Substitutions in a minibinder against S-adenosylmethionine decarboxylase

The target is the S-adenosylmethionine decarboxylase proenzyme of Acidaminococcaceae.

Target sequence: MLKTGLLVAADLYGCAEDALAQSALKSVLEEFAKAAHMYMQSIRTEQEDESNYGIYSICKAGHIILHVNYEKGFVSIDGFSCSEEADPEKLVRELCRFLSPDKMKLTYVDRGDFGKKADMKPRHRNKSRKITQMRNMTKRFGKLLIKPKSL

Starting binder sequence: GEARAKVKGNSVTIKYKVGGKDKEVEFVSEEPPETIFMFAAEMFMFMEPVEVEIKEVKLERDEDDDDELAIITILEVRRV

Predicted structure:
């Protein structure tokens, strides 16, 4: 496996007003994190100003962070884990459904996926490696693309 | 009804309506475009009680950037 973790970030606009209540969101977060095997170790909420609060959770090998703006109906979510058991994607998806936004943007970032697995070890001298190659992406594109000659 | 998915770069955006209200899902990833499209379609169906079917795939000039092209997938949408 090349990656050492997955970060799922979500930006949600126009969230349902009743889903923004601090107690409700904290309660479902605990439920969804358990179902996603995030293994929450602590959770803390902070009122940041009159219209904003944050929820911060430390998980085994990860974290979950939400920032909520009541007046804008905007929520940002960071779900991150290095654990193969954890499913930050499932966690964030469930939160998105609970919050019921009008628009949302989800960004997935694989951590540690640059290079090869061998690049993630202490360097040793007098050891040789062979590296091979490439895949054929163009064939897969054919099933998804219909291309007129000019547009 | 219908939904429109735009595939451009690392991003797939699905725009659709629910009860006349505009809604939008964007999915951003370094995965191959067909994978990102599947993620976005799955998220759309997860957020809405719908089934989708690819009706048409075409290439269009990006409405936000006249010098760029985007892959457009028209989805037939049926509520369940």
């Amino acid at each position: 496996m090349l990656k050492t973790g997955l970060l799922v970030a979500a930006d949600l606009y126009g969230c349902a007003e009743d889903a923004l209540a601090q107690s409700a969101l904290k309660s479902v977060l605990e439920e969804f994190a358990k179902a996603a095997h995030m293994y929450m170790q602590s959770i803390r909420t902070e009122q940041e100003d009159e219209s904003n609060y944050g929820i911060y959770s430390i998980c085994k090998a990860g974290h979950i962070i939400l920032h909520v703006n009541y007046e804008k109906g905007f929520v940002s979510i960071d779900g991150f884990s290095c654990s193969e058991e954890a499913d930050p994607e499932k966690l964030v998806r469930e939160l998105c459904r609970f919050l019921s936004p009008d628009k949302m943007k989800l960004t997935y970032v694989d951590r540690g996926d640059f290079g090869k697995k061998a690049d993630m070890k202490p360097r040793h001298r007098n050891k040789s490696r062979k590296i091979t190659q490439m895949r054929n992406m163009t064939k897969r594109f054919g099933k998804l693309l219909i291309k007129p000659k000019s547009l | 009804g219908e939904a429109r998915a735009k595939v451009k770069g690392n991003s797939v955006t699905i725009k659709y309506k629910v009860g006349g209200k505009d809604k939008e899902v964007e999915f951003v990833s370094e995965e191959p475009p067909e994978t990102i499209f599947m993620f976005a379609a799955e998220m759309f169906m997860f957020m809405e009680p719908v089934e989708v079917e690819i009706k048409e795939v075409k290439l269009e000039r990006d409405e936000d950037d006249d010098d760029e092209l985007a892959i457009i997938t028209i989805l037939e949408v049926r509520r369940v």

All structures and changes in binding described here are computed predictions, not laboratory measurements.

The first variant, Pro33→Phe + Phe46→Asp in the binder's first helix, underperforms the starting design in silico. Pro33 has no stable target contact, but Phe46 lies against the target's helical Arg93, Glu94 and Arg97 and makes a backbone hydrogen bond to Arg97. The variant cannot be placed reliably on the target. Trading a broad ring for a short, charged side chain is a plausible cause, although the two substitutions are not separated. The starting design remains the baseline.

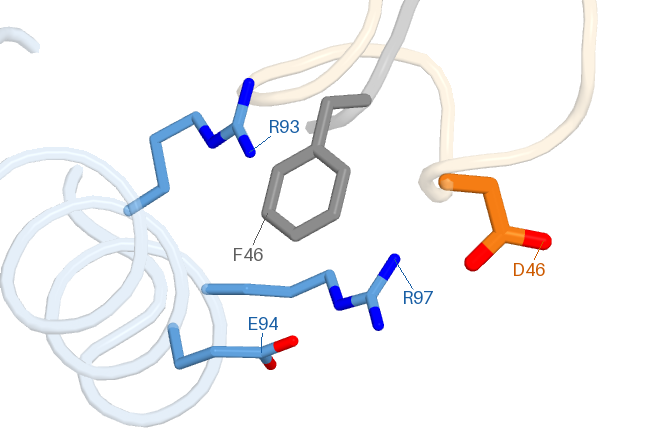
Phe46→Asp, overlaid on the earlier pose, with the old side chain gray, the new one orange, and target Arg93, Glu94 and Arg97 blue. Here and below, any dashes link polar atoms that lie close in one sampled model; the text follows the consensus of the predictions, so the two can differ.

Glu34→Met + Val57→Trp, in the binder's first helix and fourth strand, is expected to hurt binding. Neither original residue touches the target consistently, so the contacts do not explain why the modelled complex becomes uncertain.

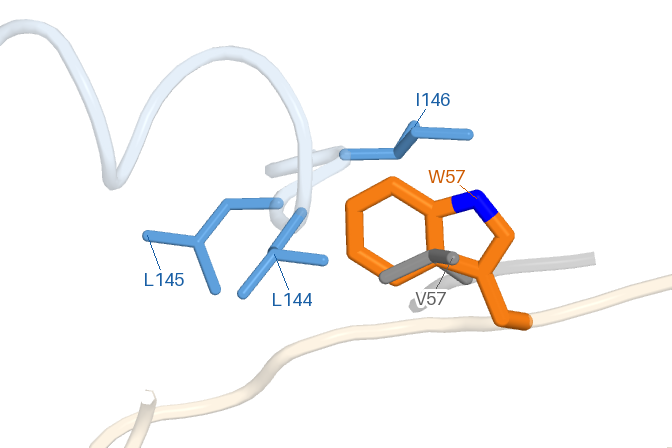
Val57→Trp, overlaid on the earlier pose, near target Leu144, Leu145 and Ile146.

Met47→Ile, in the binder's helix, is predicted to be deleterious. Met47 reaches target Cys96, Arg97 and Met104, spanning a helix and a strand, whereas isoleucine yields no dependable binding arrangement. Both are hydrophobic, so shape probably matters: flexible methionine can extend where a shorter, β-branched side chain cannot.

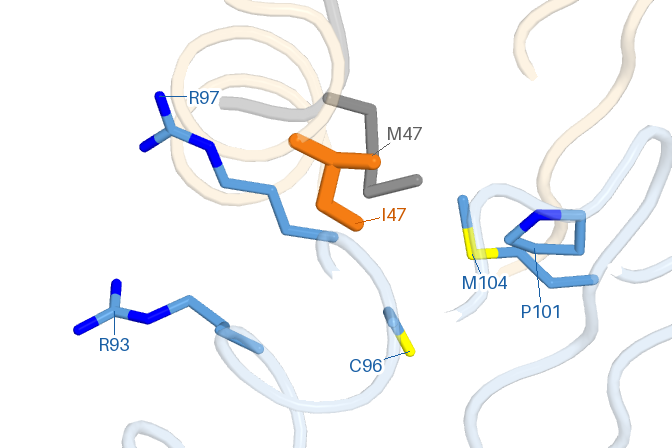
Met47→Ile among target Arg93, Cys96, Arg97, Pro101 and Met104.

Lys21→Phe + Glu24→Phe, in the binder's third strand, underperforms in silico. In the baseline, Lys21 forms a salt bridge with target Asp102. Glu24 forms another with target Lys103, while its backbone hydrogen-bonds to those of target Asp102 and Met104. Phenylalanine can make neither salt bridge, and placing two nonpolar rings beside charged residues may be why the variant finds no clear position.

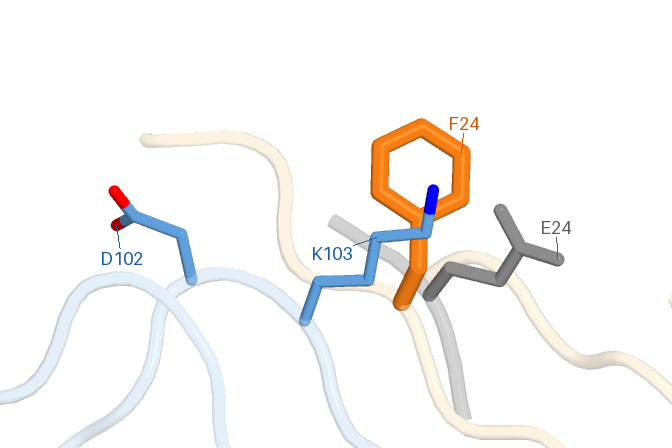
Glu24→Phe, from the double substitution, beside target Asp102 and Lys103.

Glu24→Phe alone is also predicted to be deleterious. The complex is again poorly defined, so the change at position 21 is not needed to produce a loss. The rigid ring may be a poor neighbor for target Lys103 compared with a flexible, polar side chain.

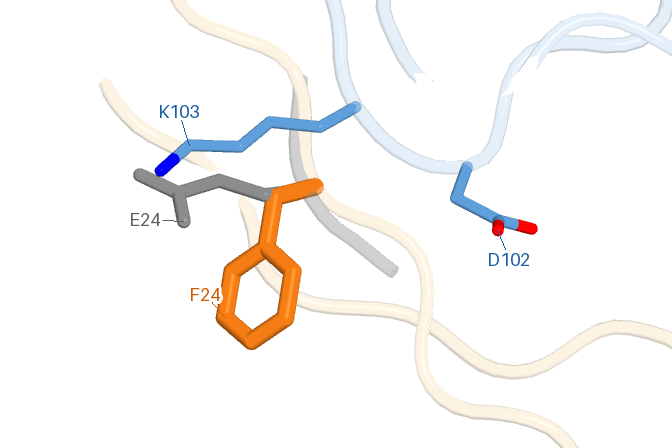
Glu24→Phe alone, beside target Asp102 and Lys103.

Val25→Ile, in the same strand, outperforms the baseline in silico by a wide margin. Both residues rest against target Met104, but the binder's position shifts. Isoleucine keeps the β-branching that suits a strand and adds one carbon, which probably fills the space against the methionine more completely. This variant becomes the baseline.

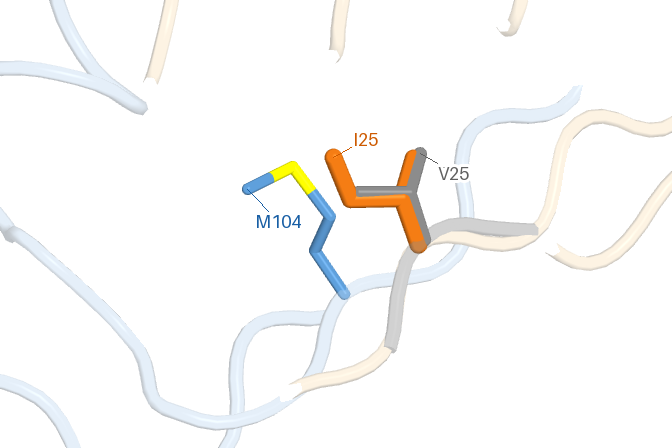
Val25→Ile next to target Met104.

Phe39→Ala + Met47→Trp, both in the binder's helix, is expected to hurt greatly. In the baseline, Phe39 touches target Tyr108, and Met47 meets target Cys96, Arg97 and Met104. The variant has no trustworthy docking position. Alanine may leave a gap, or tryptophan may crowd the space that methionine occupies, and the pair does not distinguish these possibilities.

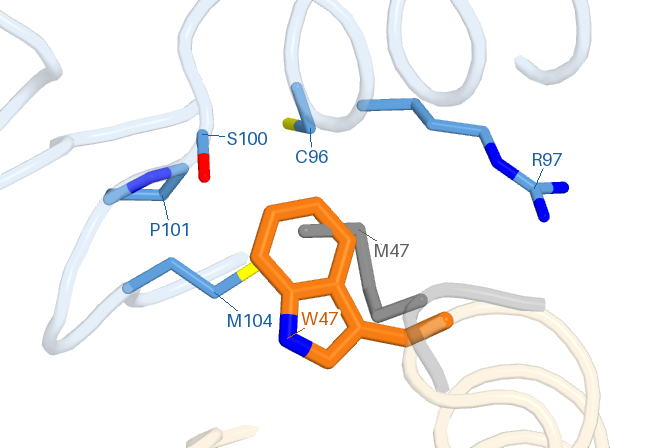
Met47→Trp among target Cys96, Arg97, Ser100, Pro101 and Met104.

Phe39→Lys is predicted to be beneficial. Position 39 exchanges its contact with target Tyr108 for a salt bridge with Glu89 in the target's helix, suggesting that a complementary charge serves better here than a ring. Elsewhere, binder Pro33 and Met38 gain contacts with target Phe141 and Leu144, respectively, and binder Met45 gains a backbone hydrogen bond to target Lys149. Binder Glu31 no longer sits near the like-charged target Asp110, while binder Glu42 loses a salt bridge with target Arg93. The predicted gain may reflect several of these changes. Lys39 joins Ile25 in the baseline.

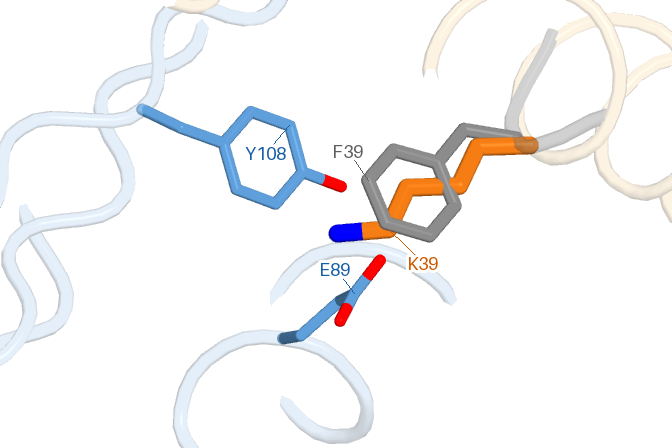
Phe39→Lys with target Glu89 and Tyr108, the old binder overlaid on the new pose.

Ile25→Thr + Leu69→Val, in the binder's third and fifth strands, underperforms severely in silico. Thr25 still touches target Met104, but it is smaller and brings a hydroxyl to a nonpolar contact. Val69 loses the contacts that leucine makes with target Ile131 and Met134. The binder also shifts, separating its Val7, Val28 and Pro33 from target Phe141, Lys105 and Met137, respectively. Reduced hydrophobic packing at either substituted site could be responsible.

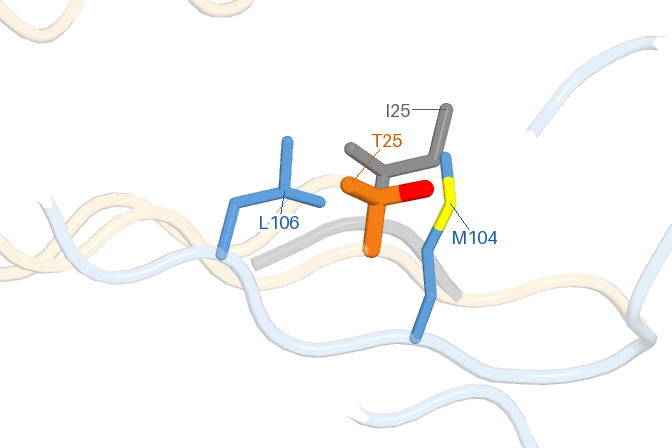
Ile25→Thr near target Met104 and Leu106.

Phe27→Val + Glu34→His, in the binder's third strand and helix, is expected to help. Phe27 touches target Leu106 and Tyr108, whereas valine keeps only Tyr108. Glu34 has a salt bridge with target Arg140 and a contact with target Phe141, and histidine keeps neither. As the binder repositions, its Lys39 comes against target Tyr108, its Val7 and Pro33 leave target Phe141, and Pro33 also leaves target Met137. These changes are mostly losses and do not readily explain the result, although a smaller residue at 27 might let the strand settle better. Neither substitution can be credited alone, and both enter the baseline.

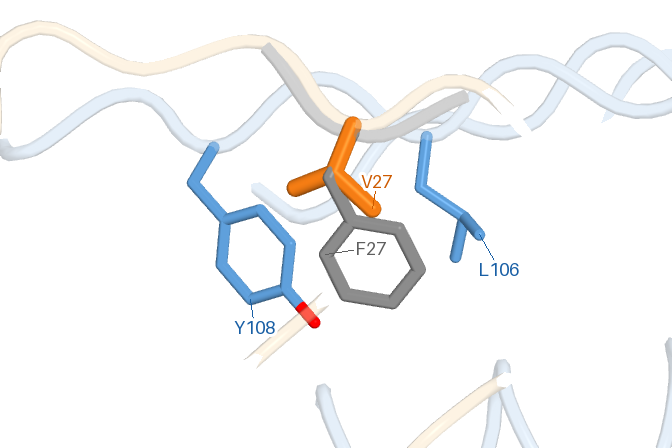
Phe27→Val beside target Leu106 and Tyr108.

Thr73→Ile, in the binder's fifth strand, is predicted to be neutral. Neither residue makes a lasting contact with the target, so the added hydrophobic surface apparently has no partner. The baseline keeps threonine.

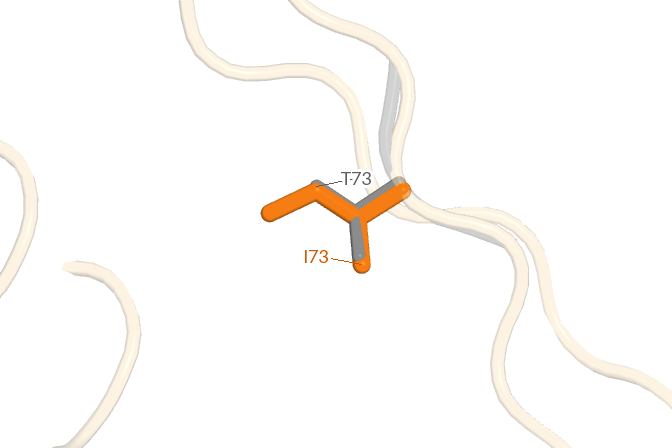
Thr73→Ile, with no target residue close enough to draw.

With Lys21→Tyr, the binder performs about as well as the baseline in silico. Tyrosine gives up both the contact and the salt bridge with target Asp102. That pairing appears dispensable, perhaps because binder Lys23 also pairs with Asp102 in this baseline. The substitution is not retained.

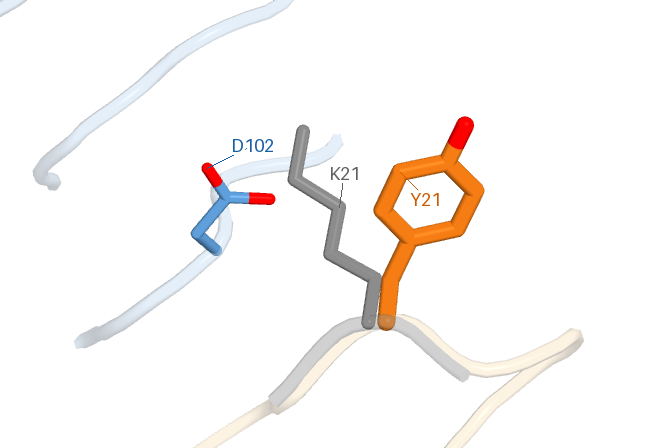
Lys21→Tyr near target Asp102.

Glu24→Arg is expected to make little difference. Arginine preserves the backbone hydrogen bonds to target Asp102 and Met104 and still lies against target Lys103, despite their like charges. A negative charge therefore seems unnecessary here. Taken with the phenylalanine result on an earlier baseline, this suggests that position 24 needs intact strand pairing and a flexible, polar side chain. Glu24 stays.

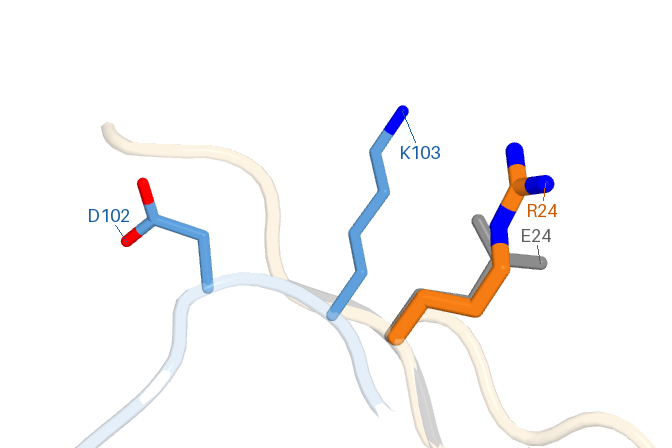
Glu24→Arg beside target Asp102 and Lys103.

For Glu42→Val, in the binder's helix, the predicted effect is neutral. Glutamate only grazes target Arg93 in this baseline, and valine has no consistent partner, so there is probably little to lose or gain. The baseline is unchanged.

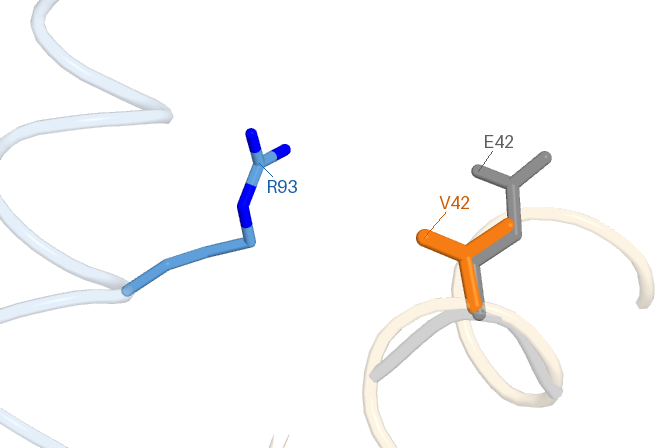
Glu42→Val near target Arg93.

Ile25→Glu is predicted to be strongly deleterious. Glutamate still touches target Met104, but holding a carboxylate against a nonpolar side chain probably carries a desolvation cost. Binder Lys23 also loses its salt bridge with target Asp102, and binder Phe46 its backbone hydrogen bond to target Arg97. Valine, isoleucine, threonine and glutamate all reach Met104, so the chemistry and fit of this contact appear to matter more than its mere presence.

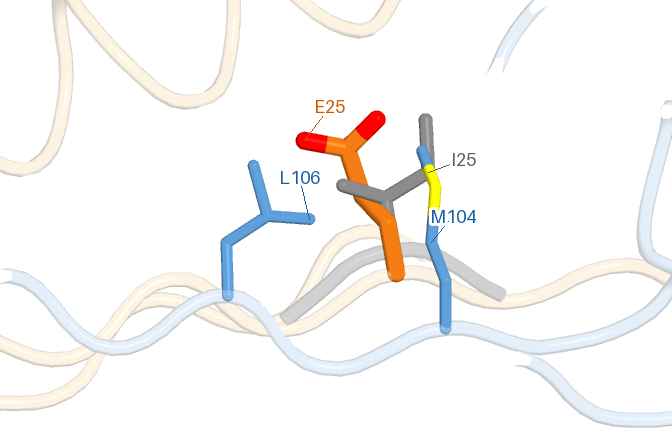
Ile25→Glu near target Met104 and Leu106.

Glu24→Arg + Lys39→Arg roughly matches the baseline in silico. Arg24 again keeps its backbone pairing while lying near the positive charge of target Lys103. Arg39 retains the contact with target Tyr108 and forms a salt bridge with target Glu89, which Lys39 no longer makes in this baseline. Binder Ser29 also gains a contact with Tyr108. These additions bring no clear predicted benefit, and neither substitution is carried forward.

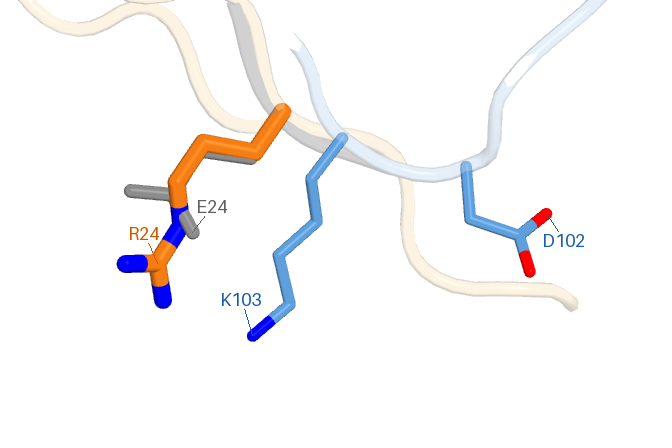
Glu24→Arg, from the double substitution, beside target Asp102 and Lys103.

The best design carries Val25→Ile + Phe27→Val + Glu34→His + Phe39→Lys. It far outperforms the starting design in silico, and its interface is predicted with confidence.

Final binder sequence: GEARAKVKGNSVTIKYKVGGKDKEIEVVSEEPPHTIFMKAAEMFMFMEPVEVEIKEVKLERDEDDDDELAIITILEVRRV

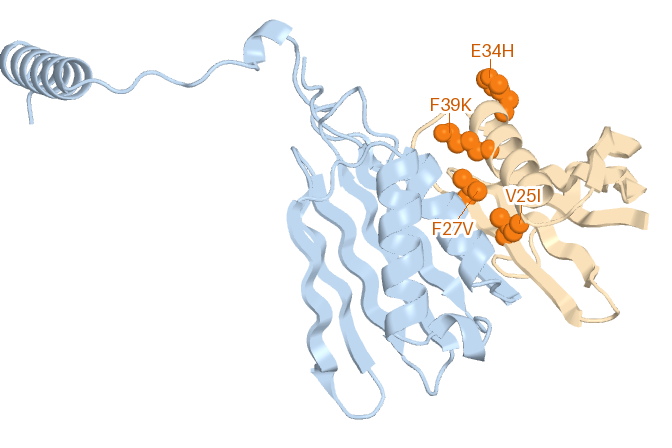
The final complex, with the target pale blue, the binder pale orange, and side chains that differ from the start as orange spheres.

The predictions favor a binder that pairs one strand with the target's Asp102 to Tyr108 strand and lays a helix against the target's helix. Binder positions 24, 26 and 28 supply the backbone hydrogen bonds. Around target Met104, the favored side chains are hydrophobic: isoleucine at binder position 25 and methionine at 43 and 47, with binder Phe46 covering target Arg93, Glu94 and Arg97. Binder position 39 suits a long, positive side chain within reach of target Glu89 and Tyr108. Position 24 accepts a flexible residue of either charge, and valine at 27 is favored in combination with histidine at 34.

The predictions disfavor a charged or small polar residue at binder position 25, phenylalanine at 24 and isoleucine at 47. Aspartate at 46 and tryptophan at 47 are also suspect, although, like threonine at 25, they appear only in double substitutions. The single substitutions at binder positions 21, 42 and 73 leave predicted binding largely unchanged.